# Computational notebook: a nanobody against a Flavobacterium response regulator

The target is a two-component response regulator from Flavobacterium; the sequence may be one domain of it.

Target sequence: MIIDDNEIDIFIASHVMLKHSFAENIIKYTDPKEALNYLIINQDDTTALPEVILLDIMMPLMNGFEFMENYEQLNNKIKKHCKVFIVSSTIDKEDLQRAEDDINVVGFQVKPIDHKFINSIS

Starting nanobody, numbered sequentially along the chain: QVQLQESGGGLVQAGGSLRLSCAAAGRTSSIDATGWFRQAPGKEREFVGTMFLSSGKTYYADSVKGRFIISRDNAKNTVYLQMNSLKPEDTAVYYCAAEQRLPLPGHIRHYWGQGTQVTVSS

Here is the predicted structure of the unmutated complex.
């Protein structure tokens, strides 16, 4: 799953995440509230849940850290199933520290998402 | 299903121009974006540029901005990459890529062409 308000960042990330041109399960949201609602509805159904979530920090309706505050309230089944990576356009010490302090966050990555990052999490 | 076919690759001298075509066939009505990636020998596939077909908005990698222009012909279901002021560093296999919207909200599928070789001689 890719959660980012920027359509070009989603396009790049989704194509870089796919190592082959055949069918892959990508779910994208430009609105983090819609993404959160999808996770809420499906939190008991691991077949509908993504294994990896790329979550942008800078989003106008709900930033990535506000999203994680709501994500914390979900059940433990989804938190164990999904690997959340926070992505950012720049390195900010406060953002990096906040991401490291969240037990549900597996990693932090500077955009653009590239094949080196994808290989590191495969 | 969607099939993508690149054409227009070849050998060109530095400072020259070349136009690539990406023809889409099959169920093309739900394609939201069509763009270009390239892969130089021994390197990873990298983003070149894309067009979002509904808005006509175009995005380019910094390395090609101002030299490459994406356009389309809706009647032919074809997207073009006009490459101007070519450099030896532009030598790569160029891949067409498309994002298809699926019926379920947020769900997308990706397609790649087979690639076309562009060689820029000094």
């Amino acid at each position: 799953m890719i959660i980012d308000d920027n359509e070009i960042d989603i396009f790049i990330a989704s194509h870089v995440m796919l190592k082959h041109s055949f069918a892959e399960n990508i779910i994208k949201y430009t609105d983090p509230k819609e993404a959160l609602n999808y996770l809420i509805i499906n939190q008991d159904d691991t077949t509908a849940l993504p294994e990896v979530i790329l979550l942008d920090i800078m989003m106008p309706l709900m930033n990535g850290f506000e999203f994680m505050e709501n994500y914390e309230q979900l059940n433990n089944k989804i938190k164990k199933h999904c690997k959340v990576f926070i992505v950012s356009s720049t390195i900010d010490k406060e953002d990096l520290q906040r991401a490291e302090d969240d037990i549900n966050v597996v990693g932090f990555q500077v955009k653009p998402i590239d094949h080196k990052f994808i290989n590191s999490i495969s | 299903q969607v099939q993508l076919q690149e054409s227009g690759g070849g050998l060109v001298q530095a400072g020259g121009s070349l136009r690539l075509s990406c023809a889409a066939a099959g169920r093309t009505s739900s394609i939201d974006a069509t763009g270009w990636f390239r892969q130089a020998p021994g390197k990873e596939r990298e983003f070149v540029g894309t067009m979002f077909l509904s808005s006509g908005k175009t995005y380019y990698a910094d390395s090609v901005k101002g030299r490459f222009i994406i356009s389309r012909d809706n009647a032919k279901n074809t997207v073009y990459l006009q490459m101007n002021s070519l450099k030896p560093e532009d030598t790569a296999v160029y891949y067409c890529a498309a994002e298809q919207r699926l019926p379920l909200p947020g769900h997308i599928r990706h397609y790649w062409g087979q690639g076309t070789q562009v060689t820029v001689s000094s």

Every structure and every binding effect described here was computed, and none was measured.

## Round 1: E99Q, G106D, H107L

All three swaps fell in the binder's CDR3. E99 packed on the target's F11 and formed a salt bridge with its K28. G106 paired backbone to backbone with K28, and H107 lay against I27 and Y38. Together the swaps were predicted to be strongly deleterious. The model could not place the changed loop reliably, so there were no new contacts to read. Glutamine has no charge, so losing the salt bridge to K28 probably contributed, but the three effects cannot be separated. The starting design remained the working design.

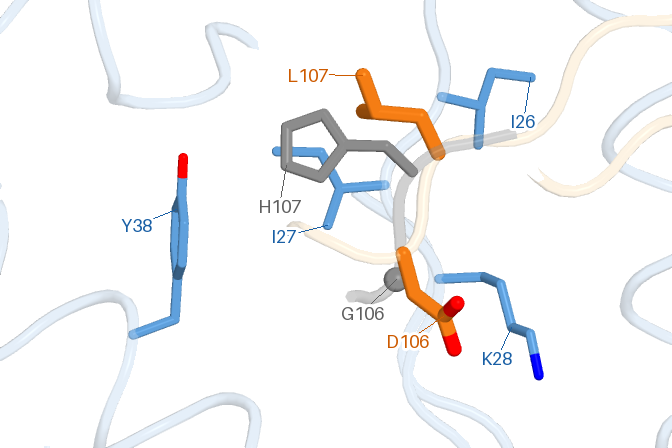
Close-up of G106D and H107L, with the target's I26, I27, K28 and Y38. These views use one predicted model apiece and draw its polar contacts as dashes; the discussion ignores those that don't recur across predictions.

## Round 2: F52I, G106Q

F52, in CDR2, packed on the target's E7, I8 and F11. G106 again supplied its backbone pairing with K28. With isoleucine and glutamine in these places, the nanobody was expected to bind far worse, and the predicted complex was too uncertain to show what either new residue touched. Isoleucine is greasy but lacks phenylalanine's flat ring, which may have mattered beside F11. The glutamine could equally be at fault. Neither swap was kept.

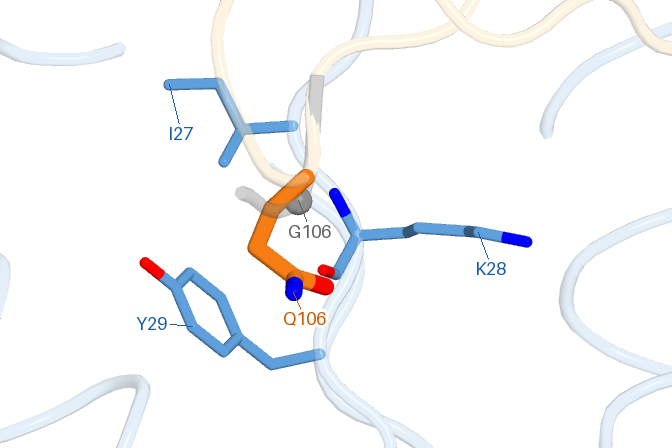
Close-up of G106Q, with the target's I27, K28 and Y29.

## Round 3: A97H, I108W

A97, at the start of CDR3, packed on the target's H15. I108, further along the loop, paired backbone to backbone with I26 and packed on I26 and K28. This pair of swaps was expected to reduce affinity, by a plain margin. H97 moved over to F11, while W108 kept only K28, losing both its packing on I26 and the backbone pairing. Elsewhere, R45 and P105 gained backbone hydrogen bonds to K19 and Y29, but A33 lost F11 and F47 lost I8. Tryptophan's bulk may have pushed the loop off I26. The working design was unchanged.

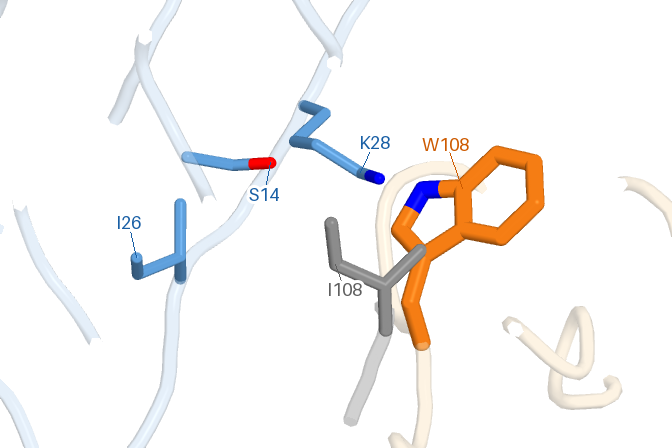
Close-up of I108W, with the target's S14, I26 and K28.

## Round 4: Y59F, E99W, I108E

Y59, beside CDR2, hydrogen-bonded to the target's E7 and packed on E7 and I8. E99 held K28 and F11, and I108 sat along I26 and K28. The triple swap was predicted to be deleterious by a wide margin, without a dependable position for any of the three new side chains. Phenylalanine lacks the hydroxyl that tyrosine has, so the bond to E7 could not have been kept, though the other two swaps may have cost as much or more. The working design stayed as it was.

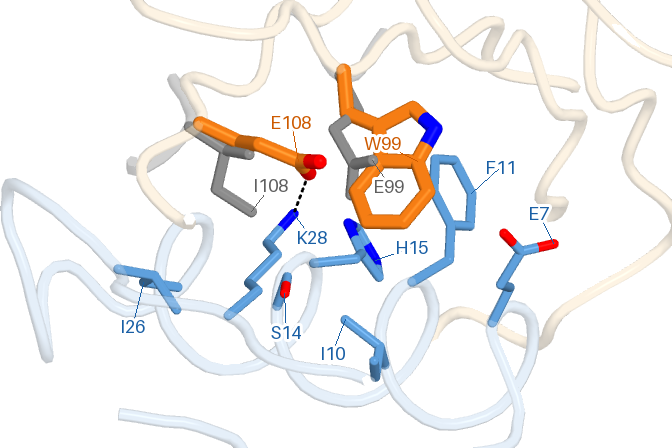
Close-up of I108E and E99W, with the target's E7, I10, F11, S14, H15, I26 and K28.

## Round 5: F52Y, I108V

Both swaps were conservative in shape. F52 packed on the target's E7, I8 and F11; I108 paired with the backbone of I26 and covered I26 and K28. Even so, the variant was predicted to bind much worse, and its interface could not be modelled with any certainty. Tyrosine keeps the ring but adds a polar hydroxyl, perhaps unwelcome near I8 and F11. Because valine arrived at the same time, that remains a guess. Both swaps were dropped.

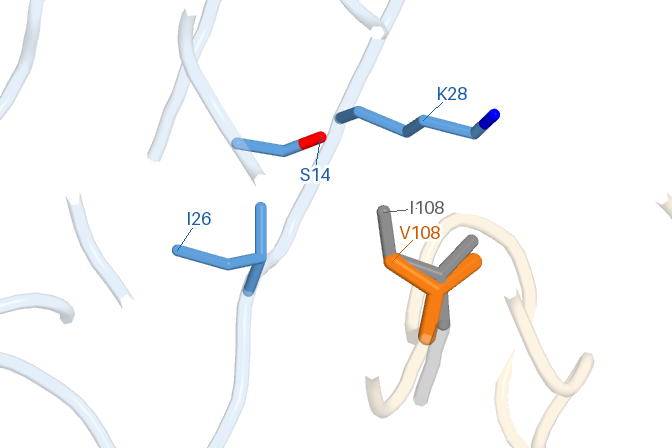
Close-up of I108V, with the target's S14, I26 and K28.

## Round 6: T50S, I108Y

T50, in CDR2, packed on the target's F11, and I108 made its usual contacts with I26 and K28. Serine and tyrosine together were predicted to be beneficial. S50 stayed on F11. Y108 preserved the backbone pairing with I26 and still packed on K28, though no longer on I26. F37 gained I12 and E99 now packed on K28, while F47 lost F11 and H110 lost a hydrogen bond to S14. With contacts both gained and lost, the reason for the improvement is unclear. Both swaps were carried forward, so the working design now had S50 and Y108.

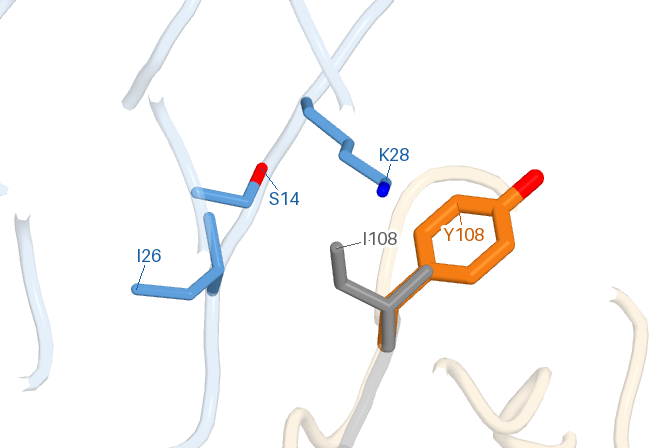
Close-up of I108Y, with the target's S14, I26 and K28.

## Round 7: A98L, P105I

These CDR3 residues touched the target through their backbones: A98 hydrogen-bonded to H15 and P105 to Y29. The larger, greasy replacements were predicted to be neutral. L98 and I105 made the same backbone bonds as before, which fits a result with little change, since such bonds depend less on the side chain. F47 regained F11, while E99 lost its packing on K28. The working design kept A98 and P105.

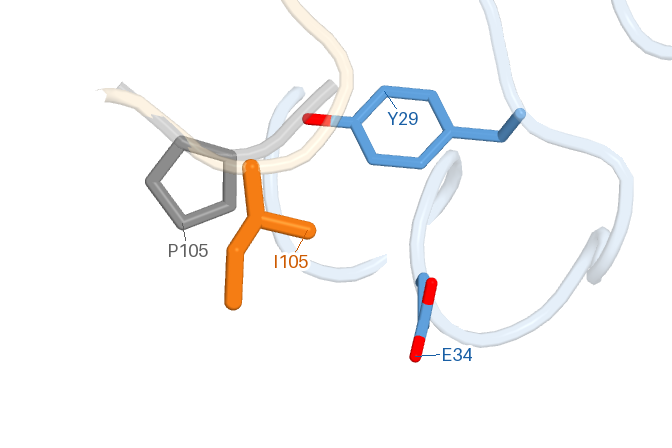
Close-up of P105I, with the target's Y29 and E34.

## Round 8: A97W, G106V

A97 packed on the target's H15, and G106 paired with the backbone of K28. Substituting tryptophan and valine was expected to reduce affinity severely, and no trustworthy arrangement of the loop emerged. Both replacements are much bulkier than the residues they displaced, so crowding is a reasonable suspicion, but the model does not show which one was responsible. The working design did not change.

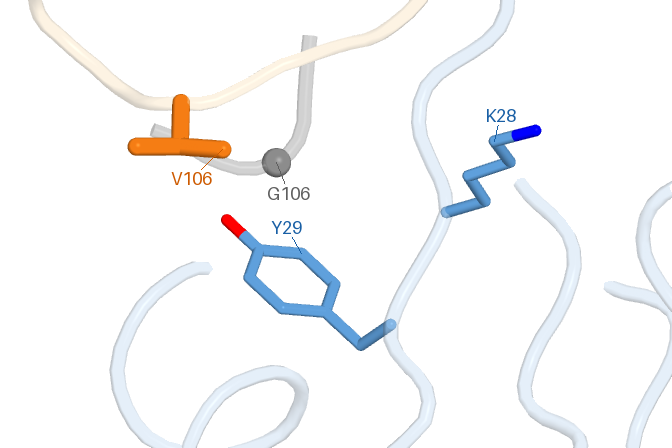
Close-up of G106V, laid onto the earlier design's pose, with the target's K28 and Y29.

## Round 9: A97L, G106N, Y108I

Three CDR3 positions changed at once. A97 touched the target's H15, G106 paired with K28's backbone, and Y108 paired with I26 while packing on K28. The combination was predicted to bind better. L97 packed on F11 instead of H15. N106 kept the backbone pairing, and its side chain added a hydrogen bond to K28's backbone and packing on Y29. I108 regained its packing on I26. Asparagine's small polar side chain plausibly helped, though the gain belongs to the trio. All three swaps were carried forward, giving a working design with S50, L97, N106 and I108.

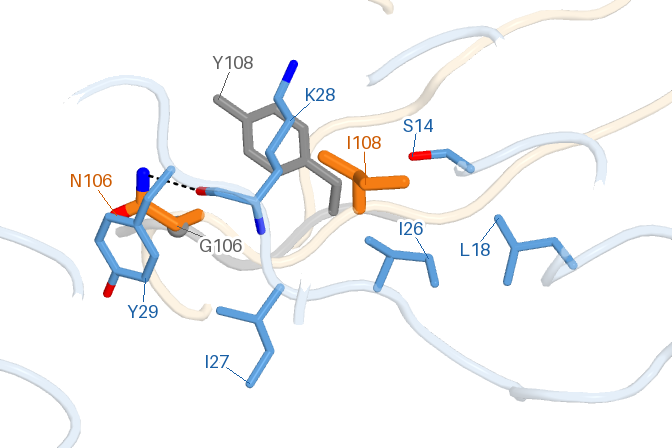
Close-up of Y108I and G106N, with the target's S14, L18, I26, I27, K28 and Y29.

## Round 10: T34V, F52L

T34, in CDR1, only grazed the target's F11, whereas F52 packed on E7, I8 and F11. The double swap was predicted to be highly deleterious, and its contacts could not be assigned with confidence. Leucine is hydrophobic but not aromatic, so it may have been a poor stand-in for phenylalanine's ring. T34 had less contact to lose, yet its share of the damage was never isolated. The working design kept T34 and F52.

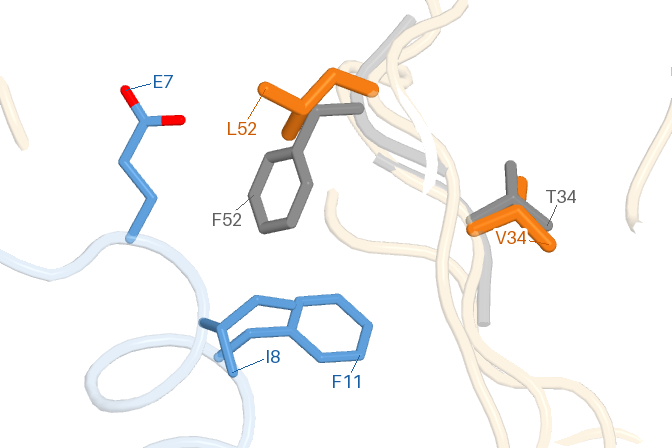
Close-up of F52L and T34V, with the target's E7, I8 and F11.

## Round 11: S50I, E99D, N106W

S50 packed on the target's F11. E99 joined F11 to K28 through packing and a salt bridge, and N106 bonded to K28 through both backbone and side chain while covering Y29. With all three replaced, binding was expected to be far weaker, and the loop's position became unreliable. Aspartate has glutamate's charge but a shorter side chain, so it may not have reached K28 as well. Tryptophan's bulk at 106 is another candidate. Nothing was carried forward.

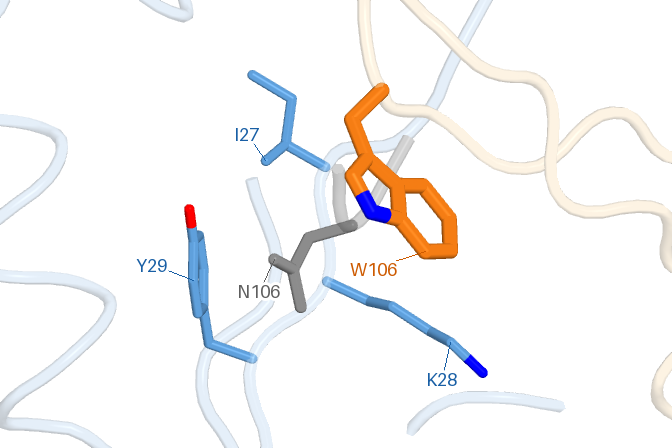
Close-up of N106W, laid onto the earlier design's pose, with the target's I27, K28 and Y29.

## Round 12: I108T, H110L

I108 paired with the target's I26 and packed on I26 and K28. H110, near the end of CDR3, packed on S14, H15 and L18. Exchanging both was predicted to be neutral. T108 kept the backbone pairing and K28 but gave up its packing on I26. L110 packed on S14, L18 and I26, and gained backbone pairing with E24. Leucine's hydrophobic contact with I26 may have offset what threonine lost there. The working design retained I108 and H110.

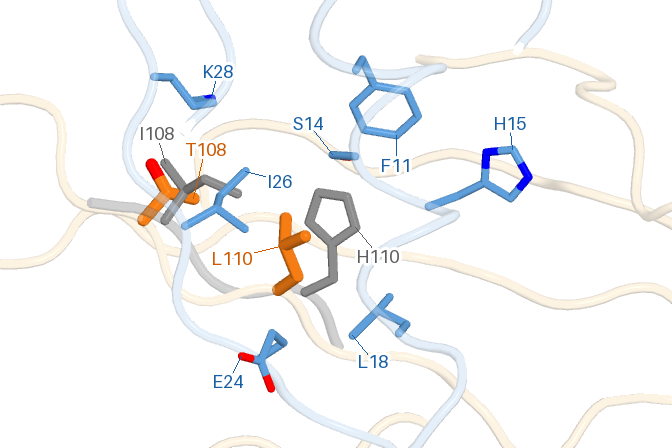
Close-up of H110L and I108T, with the target's F11, S14, H15, L18, E24, I26 and K28.

## Round 13: F52Y, N106G, I108T

F52 covered the target's E7, I8 and F11; N106 bonded to K28 and packed on Y29; I108 ran along I26 and K28. The three swaps were predicted to make binding much worse, with no clear interface left to inspect. Glycine has no side chain to make asparagine's extra bond to K28, a likely loss, but tyrosine at 52 came with it and the two cannot be told apart. The working design stood.

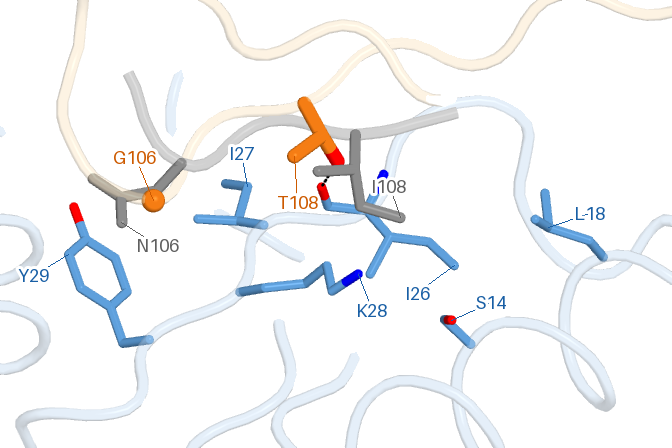
Close-up of I108T and N106G, with the target's S14, L18, I26, I27, K28 and Y29.

## Round 14: S50V, R109S

S50 packed on the target's F11, and R109, in CDR3, hydrogen-bonded to N25. Valine and serine together were expected to enhance affinity. V50 stayed on F11, and S109's side chain bonded to the backbone of E24 instead. D32 gained a salt bridge with K28 and H110 gained F11, while R45 lost K19 and F47 lost I8. Valine's hydrophobic side chain probably suits F11 better than serine's polar one, though serine at 109 shares the credit. Both were carried forward, so the working design now had V50, L97, N106, I108 and S109.

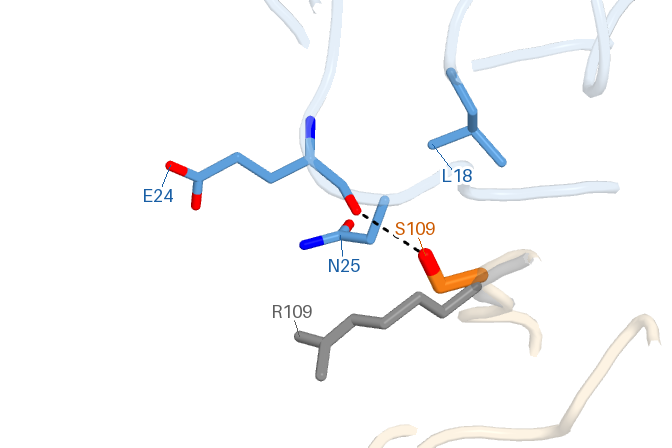
Close-up of R109S, with the target's L18, E24 and N25.

## Round 15: Y59N, I108P

Y59 hydrogen-bonded to the target's E7 and packed on E7 and I8, and I108 paired with I26. Asparagine and proline were predicted to be sharply deleterious as a pair, and the complex could no longer be placed with assurance. Proline is less able to form backbone hydrogen bonds, so the pairing with I26 was probably compromised. Asparagine also gives up tyrosine's ring. Neither swap entered the working design.

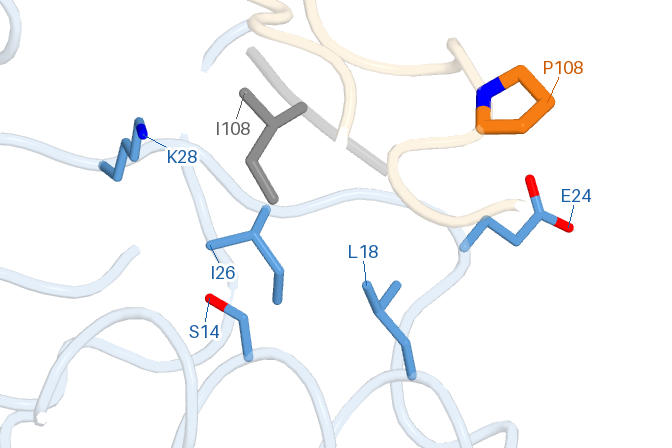
Close-up of I108P, laid onto the earlier design's pose, with the target's S14, L18, E24, I26 and K28.

## Round 16: H107F, I108T

H107 packed on the target's I27 and Y38, beside I108 on I26 and K28. The pair was expected to reduce affinity greatly, although this time the contacts could be read. F107 kept I27 but exchanged Y38 for N25. T108 held its backbone pairing and K28. D32 lost its salt bridge with K28, L102 lost N25, and S109 lost E24. Threonine had been tolerated alongside L110 in a slightly different design, which points suspicion at phenylalanine without proving it. Both swaps were rejected.

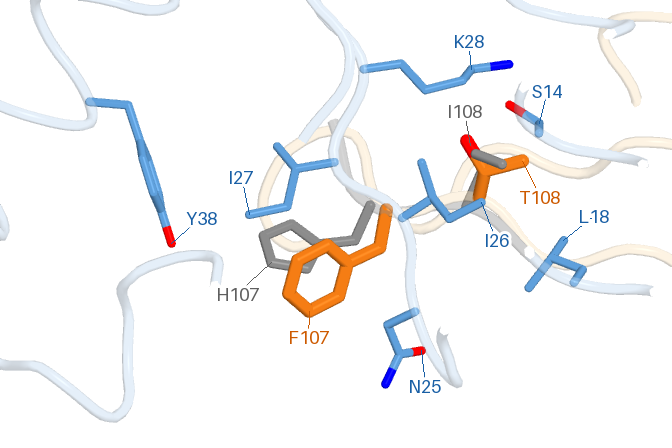
Close-up of I108T and H107F, with the target's S14, L18, N25, I26, I27, K28 and Y38.

## Round 17: L97A, N106G, I108V

L97 packed on the target's F11, N106 bonded to K28 and packed on Y29, and I108 held I26 and K28. This triple swap was predicted to bind far worse. A97 returned to H15, G106 kept only its backbone pairing, and V108 preserved all of isoleucine's listed contacts. Farther away, D32 lost K28, F52 lost F11 and Y59 lost its bond to E7. The smaller side chains at 97 and 106 plausibly left less to hold the loop. The working design was unchanged.

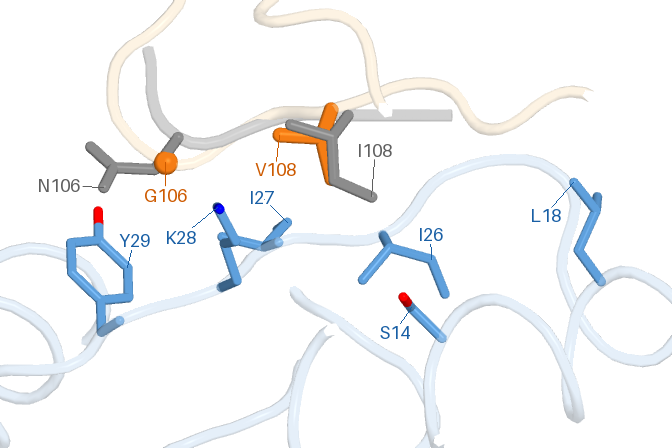
Close-up of I108V and N106G, with the target's S14, L18, I26, I27, K28 and Y29.

## The final design

The best design was the one from round 14, which differs from the start by T50V, A97L, G106N and R109S. It was predicted to bind far better than the starting nanobody.

Final sequence: QVQLQESGGGLVQAGGSLRLSCAAAGRTSSIDATGWFRQAPGKEREFVGVMFLSSGKTYYADSVKGRFIISRDNAKNTVYLQMNSLKPEDTAVYYCLAEQRLPLPNHISHYWGQGTQVTVSS

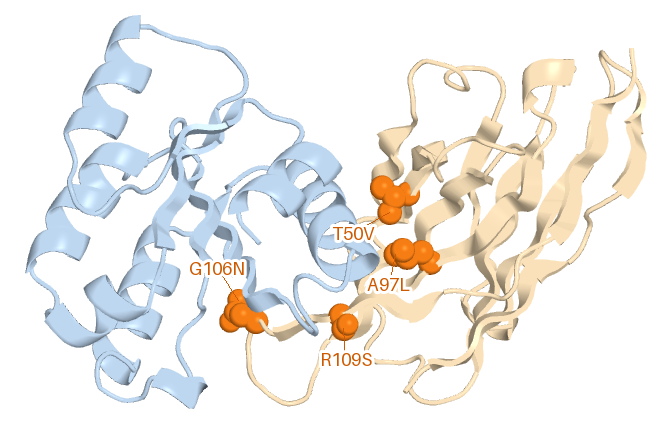
The whole final complex, with the target in pale blue, the binder in pale orange and the side chains that differ from the start as orange spheres.

## What this target wants from a binder

The predictions favor a hydrophobic cover over the target's F11 and its neighbors. Phenylalanine at binder position 52 is the safest choice: isoleucine, leucine and tyrosine all appeared in much worse designs, though never alone. Valine at 50 and leucine at 97 both sat on F11 in the best design. Histidine and tryptophan at 97 came with worse predictions.

Along the target's strand, the predictions favor a CDR3 that pairs with the backbones of I26 and K28. Isoleucine suits 108; threonine was neutral once, beside L110, while proline and glutamate accompanied large losses. Asparagine at 106 adds a side-chain bond to K28's backbone, and every other residue tried there, including a return to glycine, came with a large predicted loss. Serine at 109 is favored only as V50's partner.

Charge and polarity matter at the edges. Glutamate at 99 is worth keeping for K28, and tyrosine at 59 for E7 and I8. Histidine at 107 is best left on I27 and Y38. Since most swaps came in groups, these are leanings, and single changes would test them best.